The target is a YigZ family protein from Mycoplasma.

Target sequence: MFELIIKKSTFIAFAYEVTSKSQVSEINQELWKLHPKAKHICYAYLIFENGRLEEKGDDNSEPKGSAGIPLLNLLKIQKRQNIAVFVIRYFGGILLGKNKLPGAYIKTASGALKILDNKL

Starting nanobody, numbered sequentially along the chain: QVQLQESGGGLVQAGGSLRLSCAASGGVSSIKNMAWFRQAPGKAREFAAGILILLGQTDYEDSVKGRFTISRDNAKNTMYLQMNSLKPEDTAVYYCAATTEFLLDQKLGRDNYQYWGKGTQVTVSS

Here is the predicted structure of the unmutated complex.
Amino acid sequence: MFELIIKKSTFIAFAYEVTSKSQVSEINQELWKLHPKAKHICYAYLIFENGRLEEKGDDNSEPKGSAGIPLLNLLKIQKRQNIAVFVIRYFGGILLGKNKLPGAYIKTASGALKILDNKL
Amino acid sequence: QVQLQESGGGLVQAGGSLRLSCAASGGVSSIKNMAWFRQAPGKAREFAAGILILLGQTDYEDSVKGRFTISRDNAKNTMYLQMNSLKPEDTAVYYCAATTEFLLDQKLGRDNYQYWGKGTQVTVSS
């Protein structure tokens, strides 16, 4: 995992190799069990499943387009395949502003993707 | 309740190979993470290799990375540890471990594991 603290908010990212949407759903459920007090759990994936490319960016309750879509674009720019990335946020009392949120999510997710690359 | 049984330990010369097996039974569908731990004489039981069942994602202690390979056969509910290029310092009792908890990191210590086998001795002679 990779952790980043920005304006007292804590961002924690995880990256996984995945082969199905059901795996992503199960990971999401497990992350909410482990972090029930998280403000947000946002994610994105690119999965080649059953001969089709499946993709998603999920903002959870963050402002629309501020987390999930940036994460999905990160995966696309890096040409990832069969990868899901999750970012958990604990709000720290200082607002980042919606223009700064995508950067925080991307930076934290990039760290988790580097950790995954070192394992492969 | 989950029961684990190791096999495949023994005596081998340095540079040799062994394959350990861990058969799981009882409640196996609830297992989310499995690992191999090892305990050298006079030392603590330490992580060697781990696997997240859902994804097949693995991790290794640094001194065994590249030499050891953890894998799992889901149909047989059996985990394996292929140990190549064995060294005298690999001499230890090897334990199979399992938990029903989802672990965020596969490289976590023994306190994260609920079920344990009795261990199998691996001895590497010089």

All structures and binding effects here are computed predictions, and none has been measured in the laboratory.

## Trial 1: F102W

What happens when the binder's F102, in CDR3, grows into a tryptophan?

Result: F102W is expected to reduce affinity sharply. In the starting design, the phenyl ring rests against I27, E30 and L34 on a target helix, a largely hydrophobic contact. With tryptophan, no reliable binding pose emerges, which suggests that the larger indole does not fit this surface.

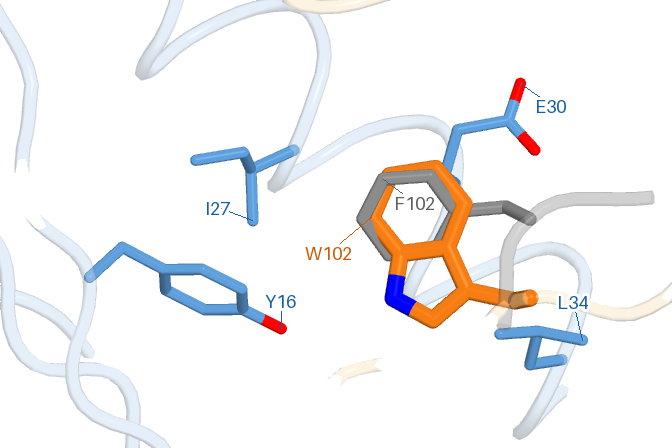
F102W beside target Y16, I27, E30 and L34, with the old side chain in gray, the new one in orange and target residues in blue. These views use one predicted model apiece and draw its polar contacts as dashes; the text follows the consensus of the predictions, so the two can differ.

## Trial 2: L54Q and L104G

How does the binder fare with L54Q in CDR2 and L104G in CDR3?

Result: Together, these changes are expected to reduce affinity greatly. Binder L54 lies against target E26 and hydrogen-bonds through its backbone to Q23, while binder L104 covers the target's hydrophobic F14 and L34. Glutamine adds polarity, glycine removes a side chain altogether, and the variant cannot be placed with confidence. Either change could be responsible.

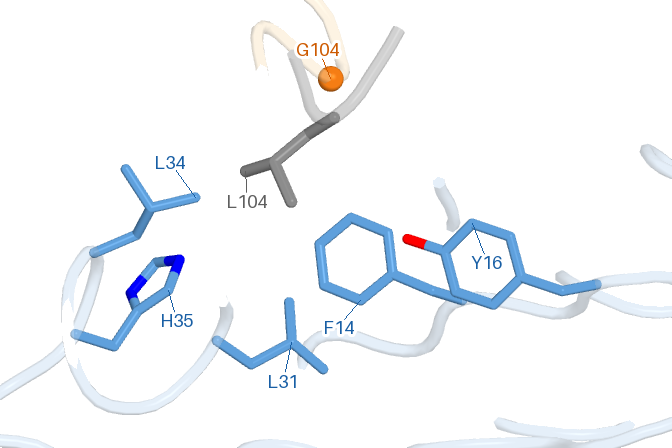
L104G near target F14, Y16, L31, L34 and H35, with the variant overlaid on the earlier design's pose.

## Trial 3: L104W

What does a tryptophan do in place of the binder's L104?

Result: L104W is expected to reduce affinity. The leucine sits where F14, on a target strand, meets L34, on a helix. Tryptophan is also hydrophobic, yet its pose is uncertain, perhaps because the broad, rigid ring is awkward to seat there.

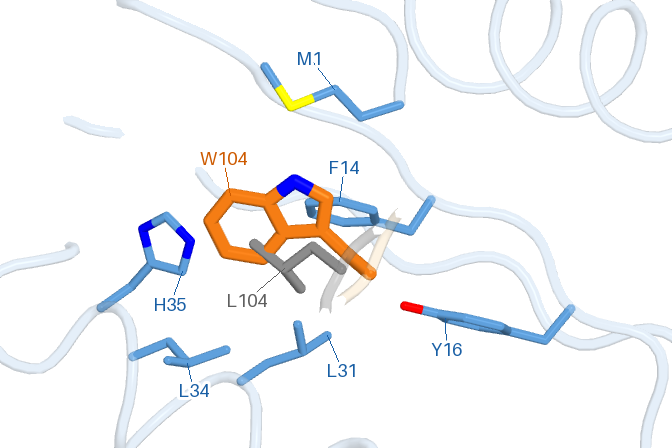
L104W with target M1, F14, Y16, L31, L34 and H35.

## Trial 4: L55Y

What follows from replacing L55, in the binder's CDR2, with tyrosine?

Result: A large reduction in affinity is expected. The leucine nestles between target Y16 on the strand and Q23 and I27 on the helix. The tyrosine variant has no dependable pose, so this space probably suits a compact aliphatic group better than a long ring with a polar tip.

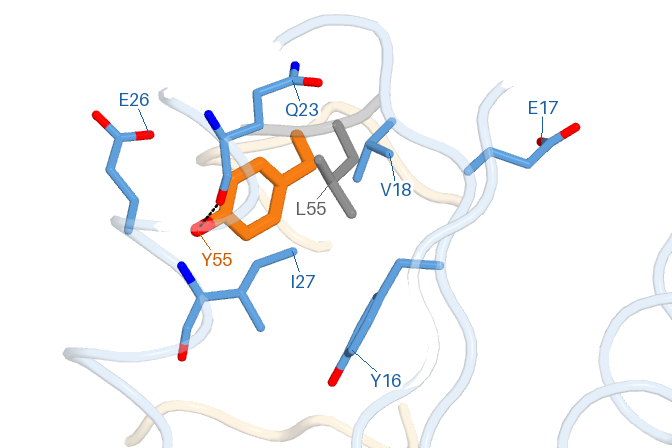
L55Y among target Y16, E17, V18, Q23, E26 and I27.

## Trial 5: L54W

How does the neighboring binder position respond to L54W?

Result: This change is expected to reduce affinity substantially. Leucine combines a side-chain contact with target E26 and a backbone hydrogen bond to Q23. Tryptophan could in principle keep that bond, but no convincing complex forms in the model. Its bulk may keep the loop from settling against the helix.

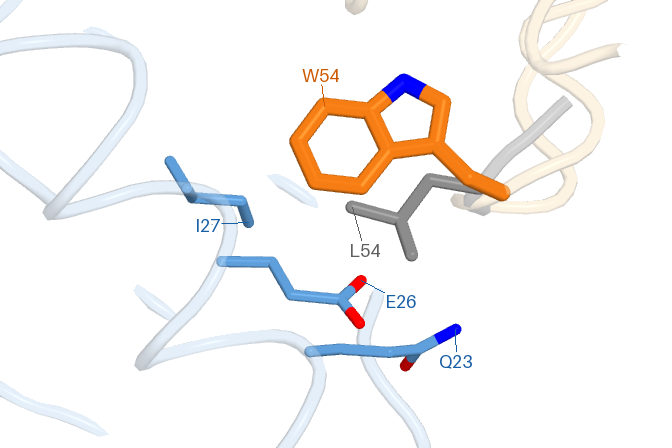
L54W next to target Q23, E26 and I27.

## Trial 6: L54K and F102P

What if the binder takes L54K in CDR2 and F102P in CDR3?

Result: The pair is expected to reduce affinity steeply. Lysine might pair with target E26, which the leucine touches, but the pose is too uncertain to show any such bridge. Proline, meanwhile, removes the ring that covers target I27, E30 and L34, and it restricts the backbone. The two effects cannot be separated.

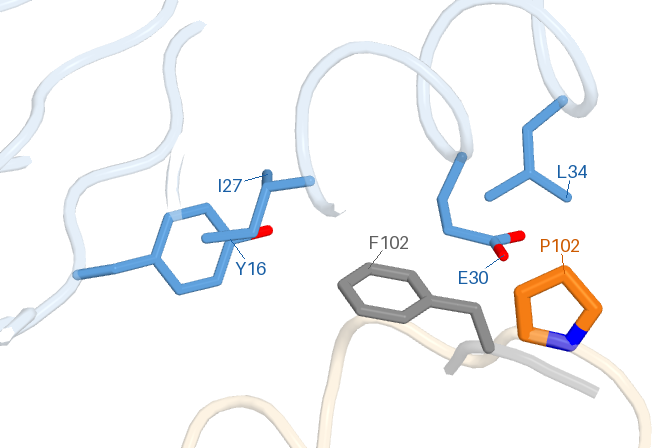
F102P near target Y16, I27, E30 and L34, with the variant superimposed on the earlier design's pose.

## Trial 7: L54Y

And what does tyrosine do at binder position 54?

Result: With L54Y, the expected affinity is greatly reduced. The leucine's contacts with target Q23 and E26 give way to an unresolved pose. Tyrosine and tryptophan have now each been tested alone here, and both point to a poor fit for large aromatic rings.

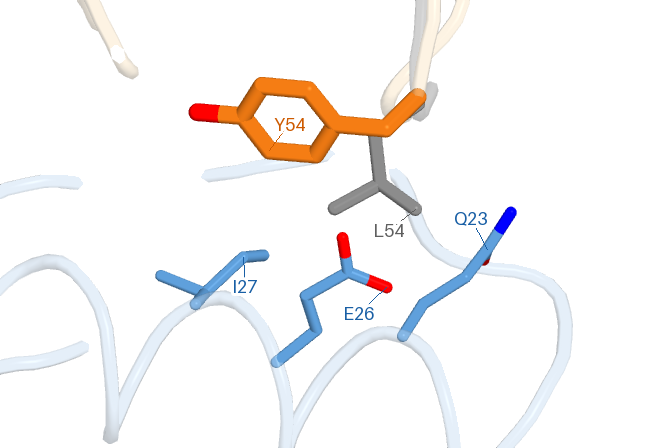
L54Y by target Q23, E26 and I27, with the variant placed in the earlier design's pose.

## Trial 8: Q57R

What comes of adding a positive charge to the binder's CDR2 with Q57R?

Result: Q57R is expected to reduce affinity by a wide margin. The glutamine only grazes target A15, Y16, E17, L116 and K119. Arginine might be drawn to E17 or repelled by K119, and without a trustworthy pose the contacts cannot settle the matter. Even a lightly engaged position can be sensitive.

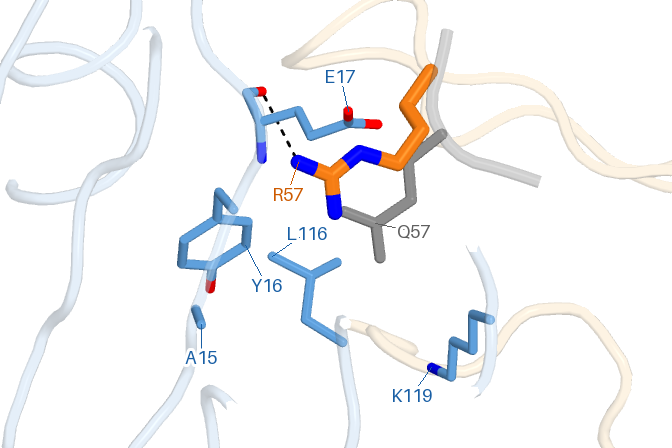
Q57R with target A15, Y16, E17, L116 and K119.

## Trial 9: L55I and D105E

What is the effect of L55I in CDR2 combined with D105E in CDR3?

Result: These changes are expected to enhance affinity. Isoleucine keeps the leucine's contacts with target Y16 and Q23 but loses the one with I27. At binder position 105, aspartate brushes target K119, whereas the longer glutamate brushes M1. These small differences do not explain the gain, and neither change can be credited alone. Both are carried forward in the best design so far.

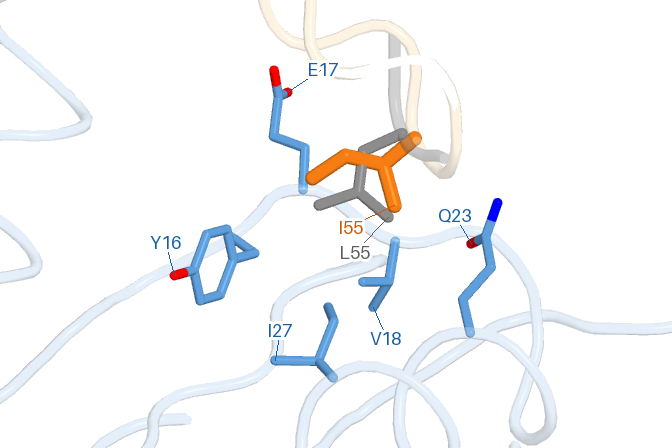
L55I among target Y16, E17, V18, Q23 and I27.

## Trial 10: Q57S

On this new background, what happens when binder Q57 is shortened to serine?

Result: Affinity is expected to be reduced. Glutamine skims target A15, Y16, E17, L116 and K119, while serine makes no lasting contact with the target. It is still polar, but probably too short to reach. The change is dropped.

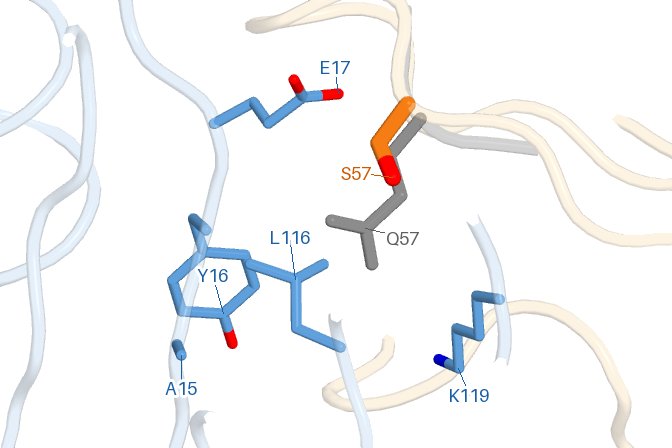
Q57S with target A15, Y16, E17, L116 and K119.

## Trial 11: L104M

How does a flexible methionine compare with the binder's L104?

Result: L104M is expected to leave affinity essentially unchanged. Methionine keeps the contacts with target F14 and L34, reaches L31 and H35, and adds a hydrogen bond from its backbone to Y16. The cost of ordering a flexible side chain may offset these additions. The best design so far keeps its leucine.

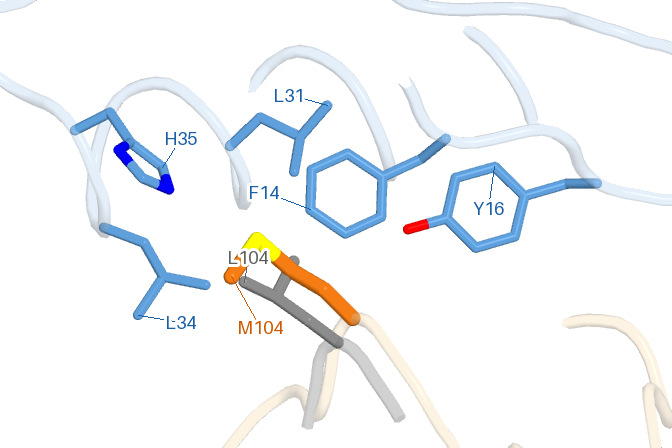
L104M beside target F14, Y16, L31, L34 and H35.

## Trial 12: Q57L and L104Y

What do Q57L in CDR2 and L104Y in CDR3 do together?

Result: The combination is expected to reduce affinity heavily. Binder Y104 keeps the leucine's hold on target F14 and L34 and extends to L31 and H35, hydrogen-bonding to H35 and, through its backbone, to Y16. Binder L57, however, loses the glutamine's light touch on the target.

Elsewhere, binder K32 packs against target E30 and moves clear of the like-charged K33, and binder F102 gains contact with L34. Binder L54 and I55 both stop packing against target Q23. A loosened CDR2 may outweigh the added CDR3 contacts, though neither change is isolated.

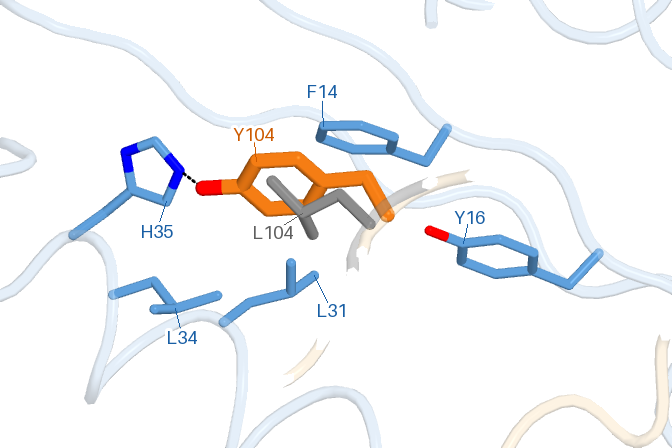
L104Y beside target F14, Y16, L31, L34 and H35.

## Trial 13: Q57R

What does Q57R do in a binder that now carries I55 and E105?

Result: Again, a large reduction in affinity is expected. This time a pose is available, and it has shifted. Where the neutral glutamine lightly meets the target, arginine brings its positive charge close to target K119. Repulsion is a plausible cause, and it would also fit trial 8.

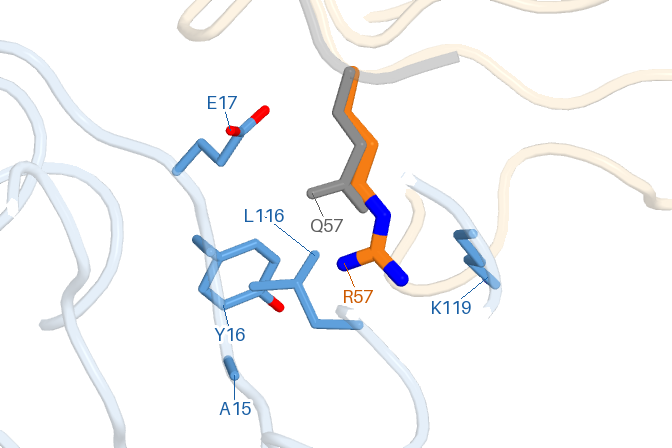
Q57R near target A15, Y16, E17, L116 and K119.

## Trial 14: Q106P

What happens when Q106, in the binder's CDR3, becomes proline?

Result: Q106P is expected to reduce affinity. Neither residue holds a contact with the target, so the effect is presumably indirect, through the shape of the loop. Binder L52 gains packing against target Y16, and binder E105 forms a salt bridge with K119. However, binder L54 loses its packing against target Q23 and binder F102 comes away from I27, and these losses on the helix may matter more.

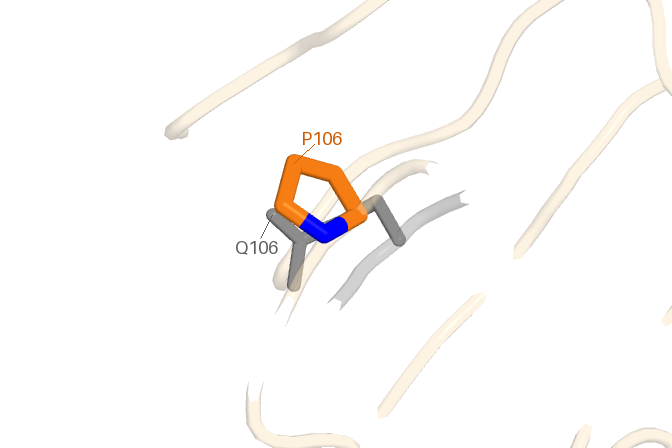
Q106P, with no target residue close enough to be drawn.

## Trial 15: L104P

What does proline do in place of the binder's L104?

Result: L104P is expected to enhance affinity greatly. The small, nonpolar ring keeps the leucine's contacts with target F14 and L34, and the backbone gains a hydrogen bond to Y16. CDR2 also engages more closely, with binder L52 and Q57 settling against target Y16 and binder L54 against I27.

Methionine forms a backbone bond to Y16 too, without a predicted gain, so that bond alone is unlikely to be the reason. Proline may fix CDR3 in a shape that lets both loops sit well. The change is kept.

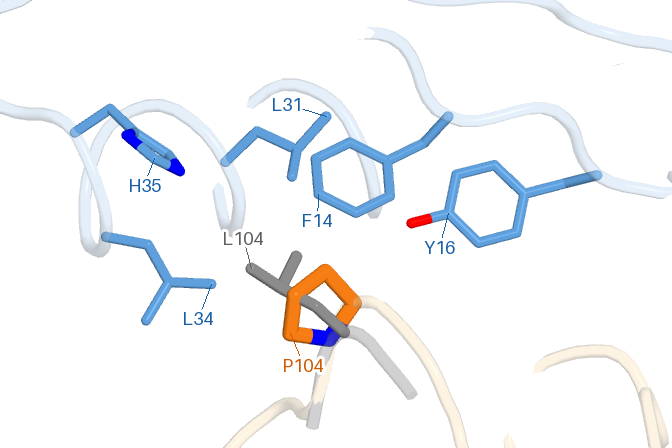
L104P beside target F14, Y16, L31, L34 and H35.

## The overall best design

The best design carries L55I, L104P and D105E. It has a confidently modelled interface and is expected to bind far more tightly than the starting nanobody.

Final sequence: QVQLQESGGGLVQAGGSLRLSCAASGGVSSIKNMAWFRQAPGKAREFAAGILILIGQTDYEDSVKGRFTISRDNAKNTMYLQMNSLKPEDTAVYYCAATTEFLPEQKLGRDNYQYWGKGTQVTVSS

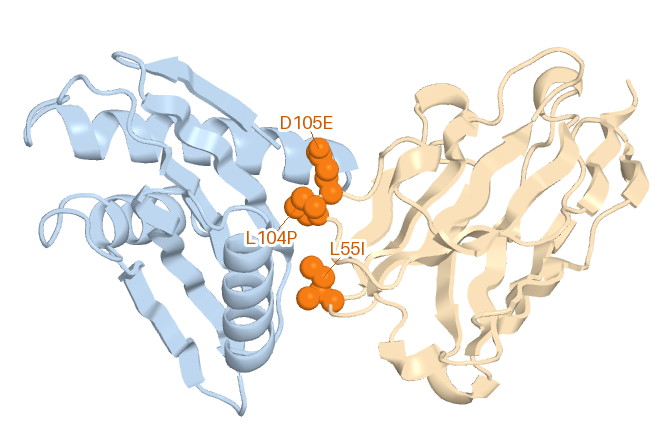
The final complex, with the target in pale blue, the binder in pale orange and the side chains that differ from the start as orange spheres.

## What this target wants from a binder

The predictions favor closely fitted, nonpolar side chains across the target's strand at F14 and Y16 and its helix from Q23 to L34. In CDR3, that means phenylalanine at 102, against target I27, E30 and L34, and proline at 104, against F14 and L34 with a backbone bond to Y16. In CDR2, it means aliphatic residues: L52 on target Y16, L54 on Q23, E26 and I27, and I55 on Y16 and Q23. Position 57 favors glutamine, which is neutral and long enough to lie on target Y16 and hydrogen-bond to the backbone of E17.

Charged residues complete the modelled interface. Binder K32 and D59 form salt bridges with target E30 and K119, respectively, while binder K65 and E105 hydrogen-bond to the target backbone at N118 and M1. None of these is tested alone.

The predictions argue against large aromatic rings at binder positions 54 and 55, tryptophan at 102 or 104, arginine or serine at 57, and proline at 106. They favor side chains that let CDR2 and CDR3 sit on the target together over those that simply add contacts at one spot.